The starting design is a helical minibinder of 81 residues, modelled with its second and third helices against swarming motility protein YbiA from Acrasis kona. All structures and changes in binding described here are computed, not measured.

Target sequence: MGGPALIDGKLVRATDNFHAAKFKVDGVEYYSSENYFQCAKCVDENEKESVRHSGTGGDVWMAGARVKLRKDWEIVKVREMYVGCKAKYEQNSNLKNELISTSGPITFSGSTWFWCKWNGKITELLREELKEPELQDESKILEIRKEIENYEQEQAGLSDTERDKKTYDPYM

Starting binder sequence: QALLQEALAIAENFDRSDKANSIEGLDDLFAFFEEQSDAISAAFASMDPEAAARIFARFSAYFDHFQRQYNRLLRRRERQQ

Predicted structure:
């Protein structure tokens, strides 16, 4: 959840997770990166179908709030945001080109500090990965991939009690 | 914009109530906001993007918390079978 980001003095609509964009992940069609993200929460296939057809922005965000979460959601949620965003940009060349034409720092707002941070890191990673290989900042790619792995390893190493303590903050 | 401030107050008051600690209370809250979804979306669409972002950030914080609490309660119920 989050976006659009401010980059090079402009709000970049392609970075808005609510922006309508069709793409497929594992053969299933989605209608925005937020749509994919909220669907990725679901254990129940009927609930997932309801969420997938609920909208692209605020509607799908609201629909995803009440689903029964997969048990490992806190571990995988950053990766799932990346997967949906990657598919969006790879399969929508106009959005990809809008992102890779930027160069400055990527600043997200309109979300918690957690998601502003991770949407920023995910979008920086994708901006590099989507360029031709000779134009990529390879060290930045490896750094952010490692940060995502470290987040997942940290979450996986927590007990349910420990995870509940670390993730509870109504203002995060 | 008045509608969105009222909606935030409802979320804030709910968070302080005993209902936020029950599956039924959280179900009722989610249903209420689902019914208001079109009006809330229209209100966001009609306002300045930076102001909308600030309000939406507050909603996001409440709903992330509510979703985590809801699923914590559902998991506890399952373990008690």
């Amino acid at each position: 959840m989050g976006g659009p980001a401010l980059i090079d003095g402009k709000l970049v609509r392609a970075t808005d997770n609510f922006h309508a964009a069709k793409f497929k992940v594992d053969g299933v069609e989605y209608y925005s990166s937020e749509n994919y993200f909220q669907c990725a929460k679901c254990v129940d296939e009927n609930e997932k179908e309801s969420v997938r057809h609920s909208g692209t922005g605020g509607d799908v965000w609201m629909a995803g709030a009440r689903v029964k979460l997969r048990k490992d959601w806190e571990i995988v949620k950053v990766r799932e945001m990346y997967v949906g965003c990657k598919a969006k940009y790879e399969q929508n060349s106009n959005l990809k080109n809008e992102l890779i034409s930027t160069s400055g720092p990527i600043t997200f707002s309109g979300s918690t500090w957690f998601w502003c941070k991770w949407n920023g890191k995910i979008t920086e990673l994708l901006r590099e990965e989507l360029k031709e290989p000779e134009l990529q900042d390879e060290s930045k790619i490896l750094e952010i991939r490692k940060e995502i792995e470290n987040y997942e390893q940290e979450q996986a190493g927590l007990s349910d009690t420990e995870r509940d303590k670390k993730t509870y903050d109504p203002y995060m | 914009q008045a509608l969105l401030q009222e909606a935030l107050a409802i979320a804030e008051n709910f968070d302080r109530s005993d209902k936020a600690n029950s599956i039924e209370g959280l179900d009722d809250l989610f249903a209420f906001f689902e019914e208001q979804s079109d009006a809330i979306s229209a209100a966001f669409a009609s306002m300045d993007p930076e102001a909308a972002a600030r309000i939406f950030a507050r909603f996001s914080a409440y709903f992330d918390h509510f979703q985590r609490q809801y699923n914590r309660l559902l998991r506890r119920r399952e373990r008690q079978q």

Binder helix 2 lies along the target helix bearing D59, M62 and R66. Helix 3 reaches across target W61, the target loops around L69 and S111, and the region around target D164. Substitutions always refer to the binder, and each round starts from the best design so far.

Round 1 makes A31D+E34F in helix 2, where A31 grazes target R66 and E34 forms a salt bridge with it. Swapped into the starting design, the pair boosts predicted binding and is kept. D31 takes over the salt bridge, while F34 makes no steady contact. Position 31 may be the better place for the acid, although neither substitution is tested alone.

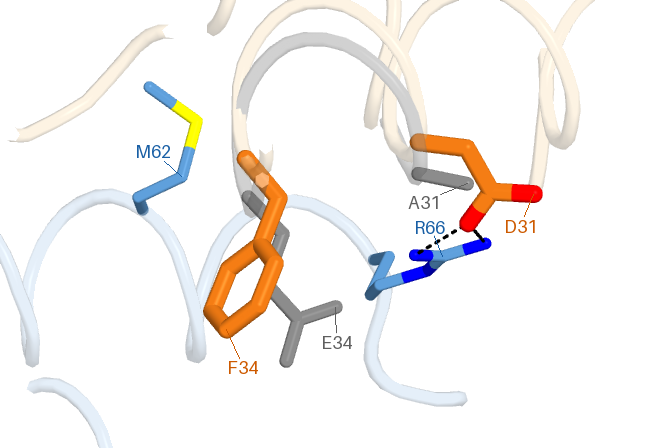
A31D+E34F beside target M62 and R66, with old side chains gray, new ones orange and target residues blue. The close-ups each come from a single predicted structure, whose polar contacts are dashed; the description keeps to bonds found in a majority of the models.

Round 2 makes E35D+R54K, in helices 2 and 3, at positions without steady target contact. These charge-preserving substitutions leave predicted binding about as it is and are not kept. Neither new side chain engages the target, which probably explains the indifference.

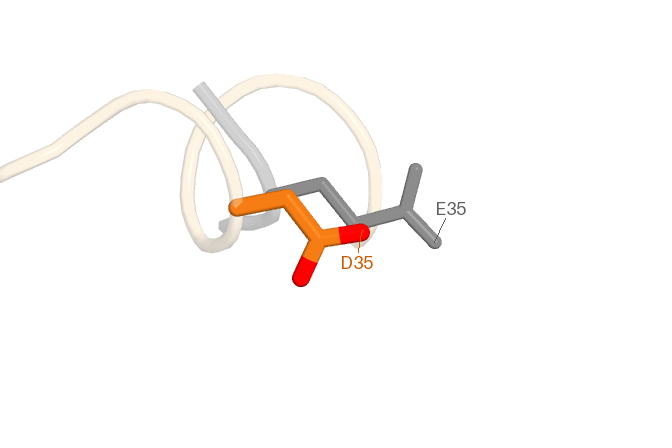
E35D, with no target residue close enough to draw.

Round 3 makes D31E+S37G in helix 2, where D31 pairs with target R66 and S37 brushes target D59. The change decreases predicted affinity and is dropped. E31 retains the salt bridge, but G37 makes no steady contact. The longer acid may fit less well, or glycine may loosen the helix.

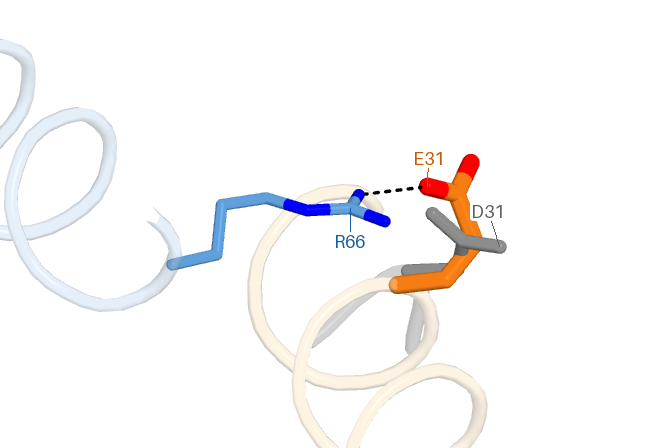
D31E beside target R66.

Round 4 makes A57N+R75E in helix 3, where A57 rests on target S111 and R75 just reaches target K71. In the best design so far, the pair greatly impairs predicted binding and is discarded. E75 gains a salt bridge to target K71, but N57 only skims target T112 and W113. A larger, polar residue may sit poorly against this loop.

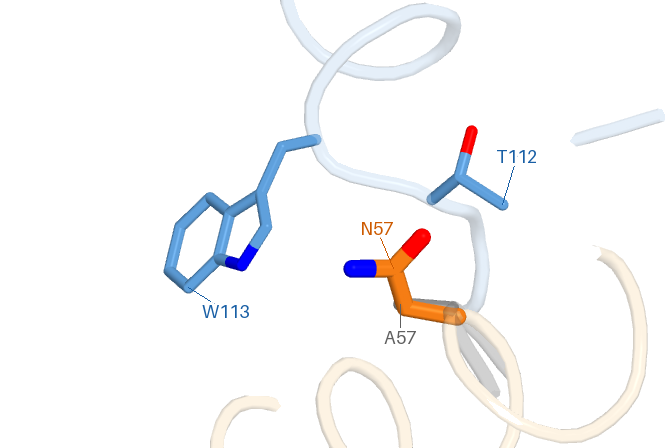
A57N near target T112 and W113, with the old binder laid onto the new pose.

Round 5 makes F30I+D31W in helix 2, where F30 lies against target A65 and R66 and D31 pairs with that arginine. These substitutions weaken predicted binding and are dropped. Both new residues touch target R66, but the salt bridge and the contact with target A65 are gone, suggesting that nonpolar packing on the arginine does not replace them.

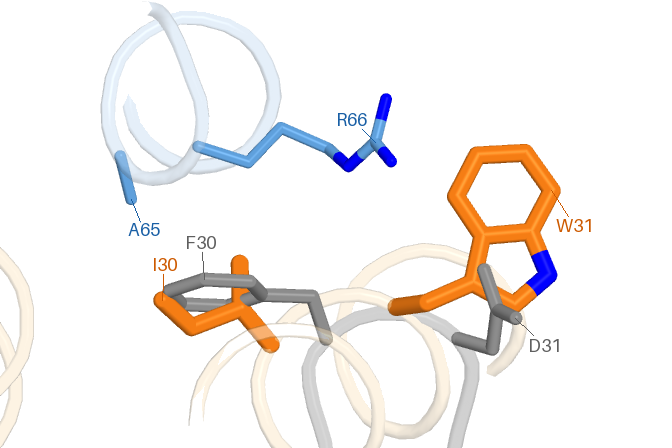
F30I+D31W beside target A65 and R66.

Round 6 makes D27W+Q67I. In helix 2, D27 forms a salt bridge with target R66; in helix 3, Q67 hydrogen-bonds to target K41 and the backbone of target G64 and A65. The change sharply decreases predicted affinity and is discarded. W27 rests on target R66 and I67 on target A65. An isoleucine side chain cannot make glutamine's hydrogen bonds, a likely source of the loss.

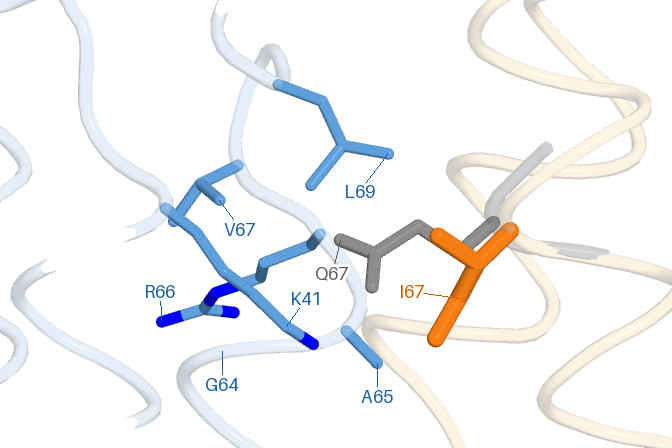
Q67I among target K41, G64, A65 and L69.

Round 7 makes A61Y+N71Q in helix 3, where A61 contacts target Y168 and P170 and N71 hydrogen-bonds to the backbone of target V67 and L69. Swapped in, the pair boosts predicted binding and is carried forward. Y61 reaches target Y171, while Q71 keeps the bond to target V67 and lies against L69. The added aromatic surface may help, though its share is not isolated.

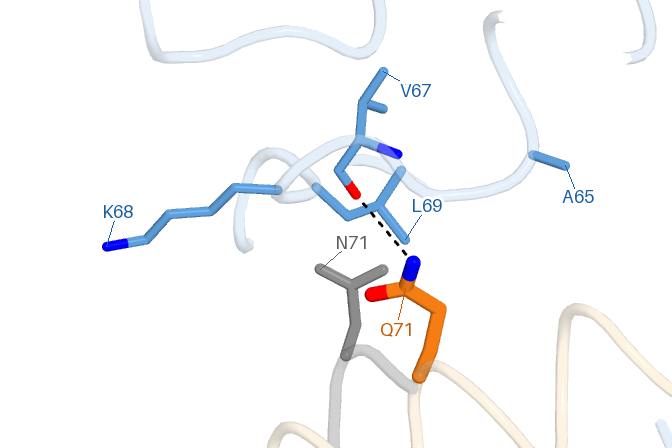
N71Q beside target V67, K68 and L69.

Round 8 makes D27P+D31K, replacing both helix 2 acids that pair with target R66. These substitutions greatly weaken predicted binding and are dropped. No reliable bound arrangement emerges, so new contacts cannot be assigned. Proline may disturb the helix, and lysine would be expected to repel the arginine.

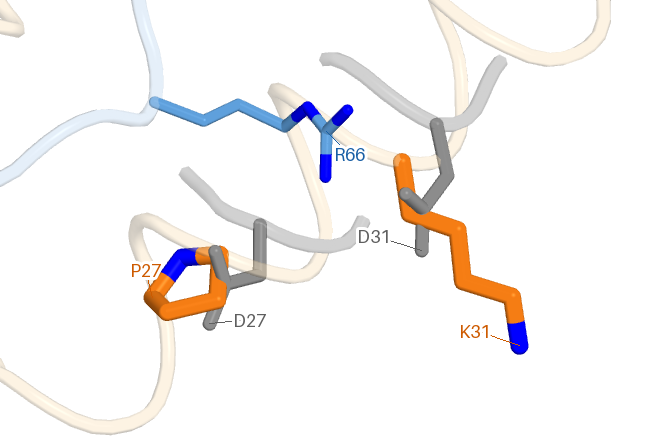
D27P+D31K with target R66.

Round 9 makes D31S+D38K in helix 2, where D31 pairs with target R66 and D38 sits near the like-charged target D59. The change markedly decreases predicted affinity and is discarded. S31 hydrogen-bonds to the arginine, binder D27 loses its salt bridge too, and K38 hardly reaches target D59. Lost charge pairing probably outweighs any relief of repulsion.

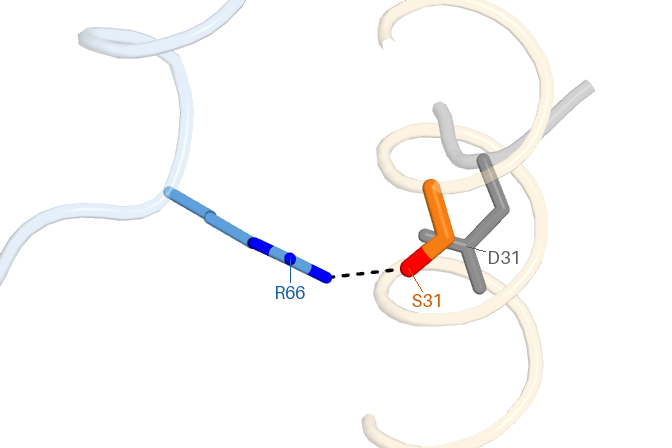
D31S beside target R66.

Round 10 makes F33K+D64G. F33 in helix 2 lightly touches target M62, as D64 in helix 3 does target T112. In the best design so far, the pair severely impairs predicted binding and is dropped. K33 lies against target M62 and G64 has no steady contact. A charge beside methionine may be costly, as may glycine within a helix.

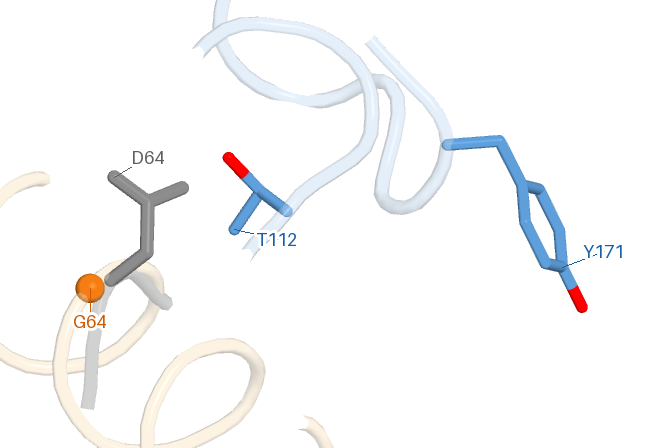
D64G near target T112 and Y171.

Round 11 makes D27E+F30Y+F56Y+R75A. D27 and F30 both engage target R66; in helix 3, F56 contacts target F18 and W61, and R75 forms salt bridges with target D160 and D164. Together these substitutions greatly weaken predicted binding and are discarded. The binder cannot be placed with confidence, leaving the cause open. Hydroxyl groups in nonpolar sites and the removal of binder R75 are both candidates.

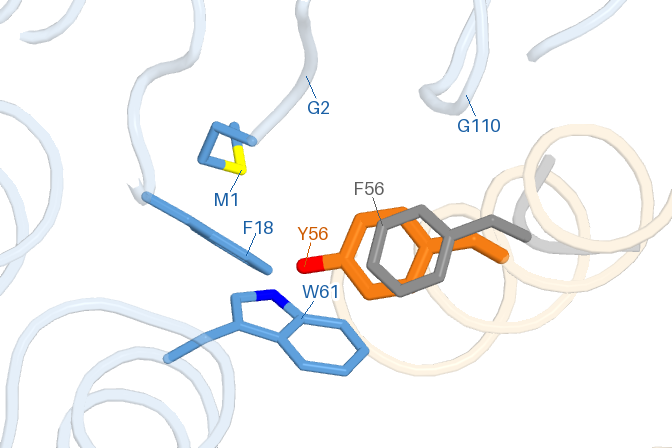
F56Y with target F18, W61 and G110.

Round 12 makes A57V+Y61L in helix 3, where A57 sits on target G110 and Y61 on target Y171. The change strongly decreases predicted affinity and is dropped. V57 still meets target G110, L61 shifts to target T112 and P170, and binder F63 loses contact with target M62. Branched valine may crowd the loop, or leucine may be a poor substitute for the ring.

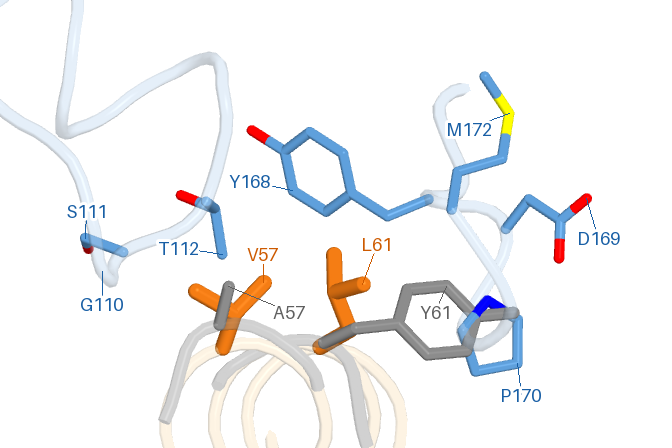
A57V+Y61L near target G110, T112 and P170.

Round 13 makes D31E+Y70F. D31 pairs with target R66, and Y70 in helix 3 leans on the same arginine. Swapped in, the pair impairs predicted binding and is not kept. Both contacts persist, but binder D27 loses a backbone hydrogen bond with target R66. The longer acid or the missing hydroxyl may alter the fit there.

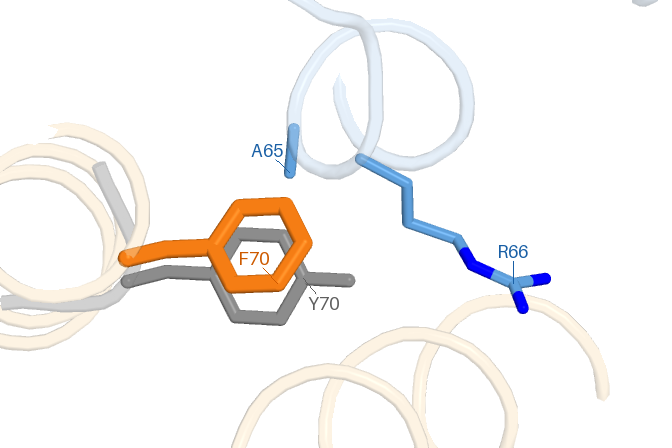
Y70F beside target A65 and R66.

Round 14 makes D38E+Y70F, at the acid near target D59 and the tyrosine against target R66. These conservative substitutions weaken predicted binding and are dropped. E38 grazes target D59 and F70 stays on the arginine, so the contacts explain little. Y70F is shared with the previous round, which suggests, without proving, that the hydroxyl matters.

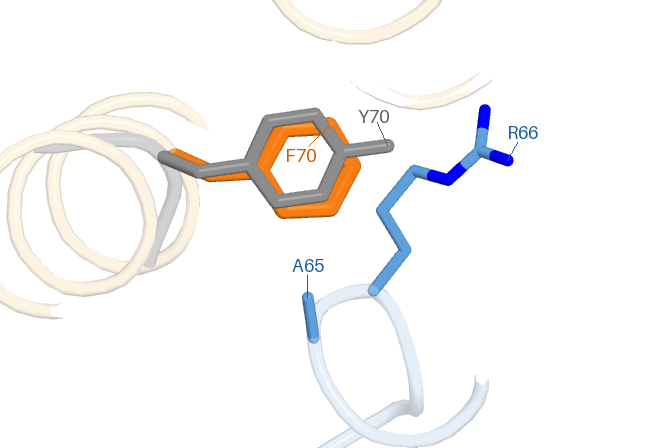
Y70F with target A65 and R66.

Round 15 makes P49Y+R68T in helix 3, where P49 brushes target L11 and R68 rests on target T167. The change decreases predicted affinity and is discarded. Y49 contacts target P4 and L11 and hydrogen-bonds to target S109 and the P4 backbone. However, T68 only skims target D164, and binder R75 loses its salt bridge to target D160. These losses may outweigh the tyrosine's new contacts.

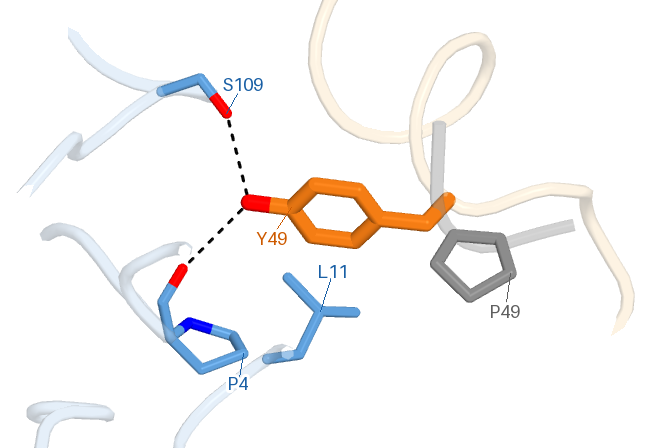
P49Y among target P4, L11 and S109.

Round 16 makes D27L+F56L. D27 holds target R66 through a salt bridge and a backbone hydrogen bond, while F56 lies against target F18 and W61. In the best design so far, the pair boosts predicted binding and is kept. L27 rests on target R66, and L56 on target W61 and G110. Binder F33 gains contact with target M62, and binder F34 with target D59 and A63. Closer seating of helix 2 may more than repay the lost salt bridge.

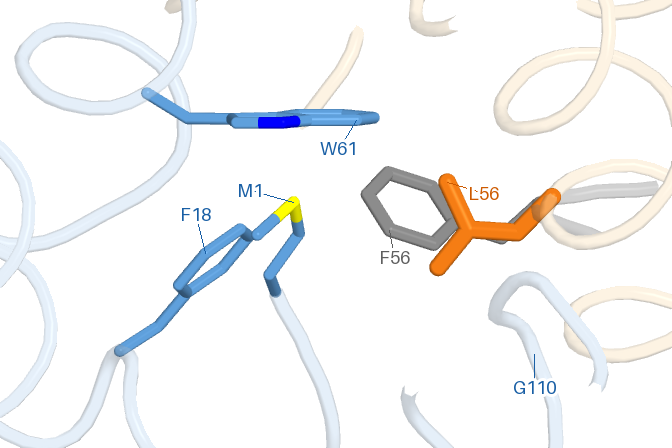
F56L among target F18, W61 and G110.

Round 17 makes F30I+S60W. F30 covers target A65 and R66, and S60 in helix 3 sits against target W61 and S111. These substitutions greatly weaken predicted binding and are dropped. The bound arrangement is too uncertain to give contacts. Tryptophan is plausibly too large for the site, although F30I, also present in round 5, may contribute.

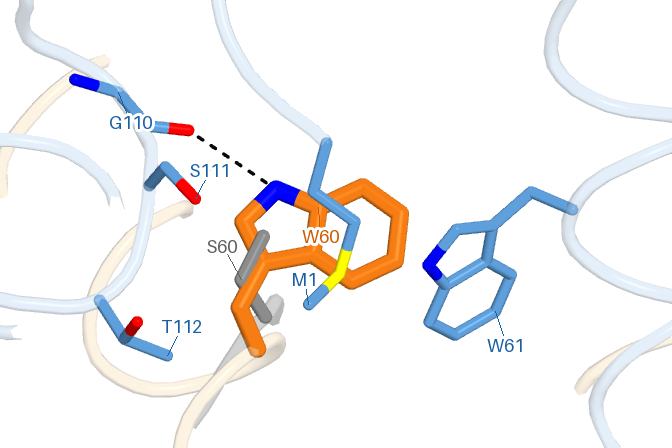
S60W with target W61, G110 and S111.

Round 18 makes D15L+F59M+S60A+F63M. D15 in helix 1 has no steady target contact. In helix 3, F59 and F63 both meet target W61 and M62, F63 also reaches target A65, and S60 touches target W61 and S111. The change increases predicted affinity and is kept. L15 stays off the interface, M59 grazes target W61, A60 rests on target S111, and M63 retains target W61 and M62. Binder Y61 gains contact with target T112 and a hydrogen bond to the backbone of target W113. Slimmer side chains may let helix 3 settle better, but no single substitution can be credited.

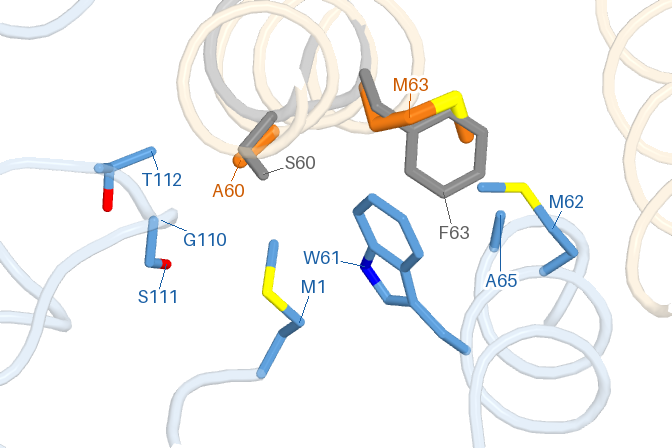
S60A+F63M near target W61, M62 and S111.

The best design overall comes from round 18 and carries D15L+D27L+A31D+E34F+F56L+F59M+S60A+A61Y+F63M+N71Q. It is predicted to bind far better than the starting design, and its interface is modelled with confidence.

Final binder sequence: QALLQEALAIAENFLRSDKANSIEGLLDLFDFFFEQSDAISAAFASMDPEAAARILARMAYYMDHFQRQYQRLLRRRERQQ

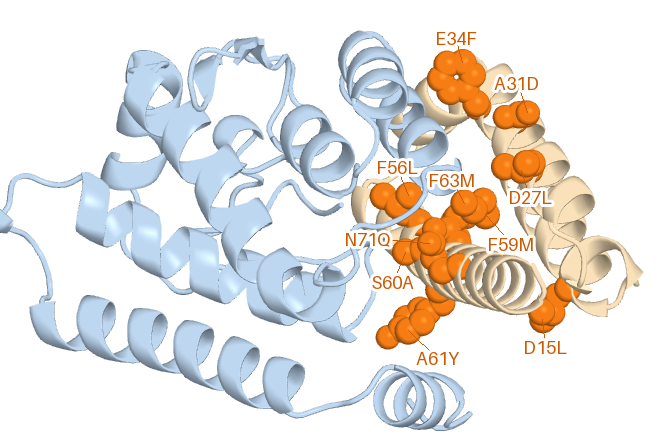
The final complex, with the target pale blue, the binder pale orange and side chains that differ from the start as orange spheres.

Against this target, the predictions favor a binder that surrounds target R66 with aspartate at position 31 for a salt bridge, and with leucine at 27, phenylalanine at 30 and tyrosine at 70 for packing. They favor nonpolar cover for target W61 and M62, supplied by binder F33, F34, L56 and M63. Along the target loop from G110 to T112, the preference is for small residues at binder positions 57 and 60, with tyrosine at 61. Glutamines at 67 and 71 suit the target stretch from A65 to L69, while binder R68, R75 and E78 pair with target E74, D164 and K68, respectively.

Because every substitution comes in a group, these preferences remain inferences. The predictions disfavor designs that replace binder D31, F30, Q67 or Y70, add bulk at 57 or 60, remove the arginines at 68 or 75, or put glycine or proline within the contacting stretches of helix.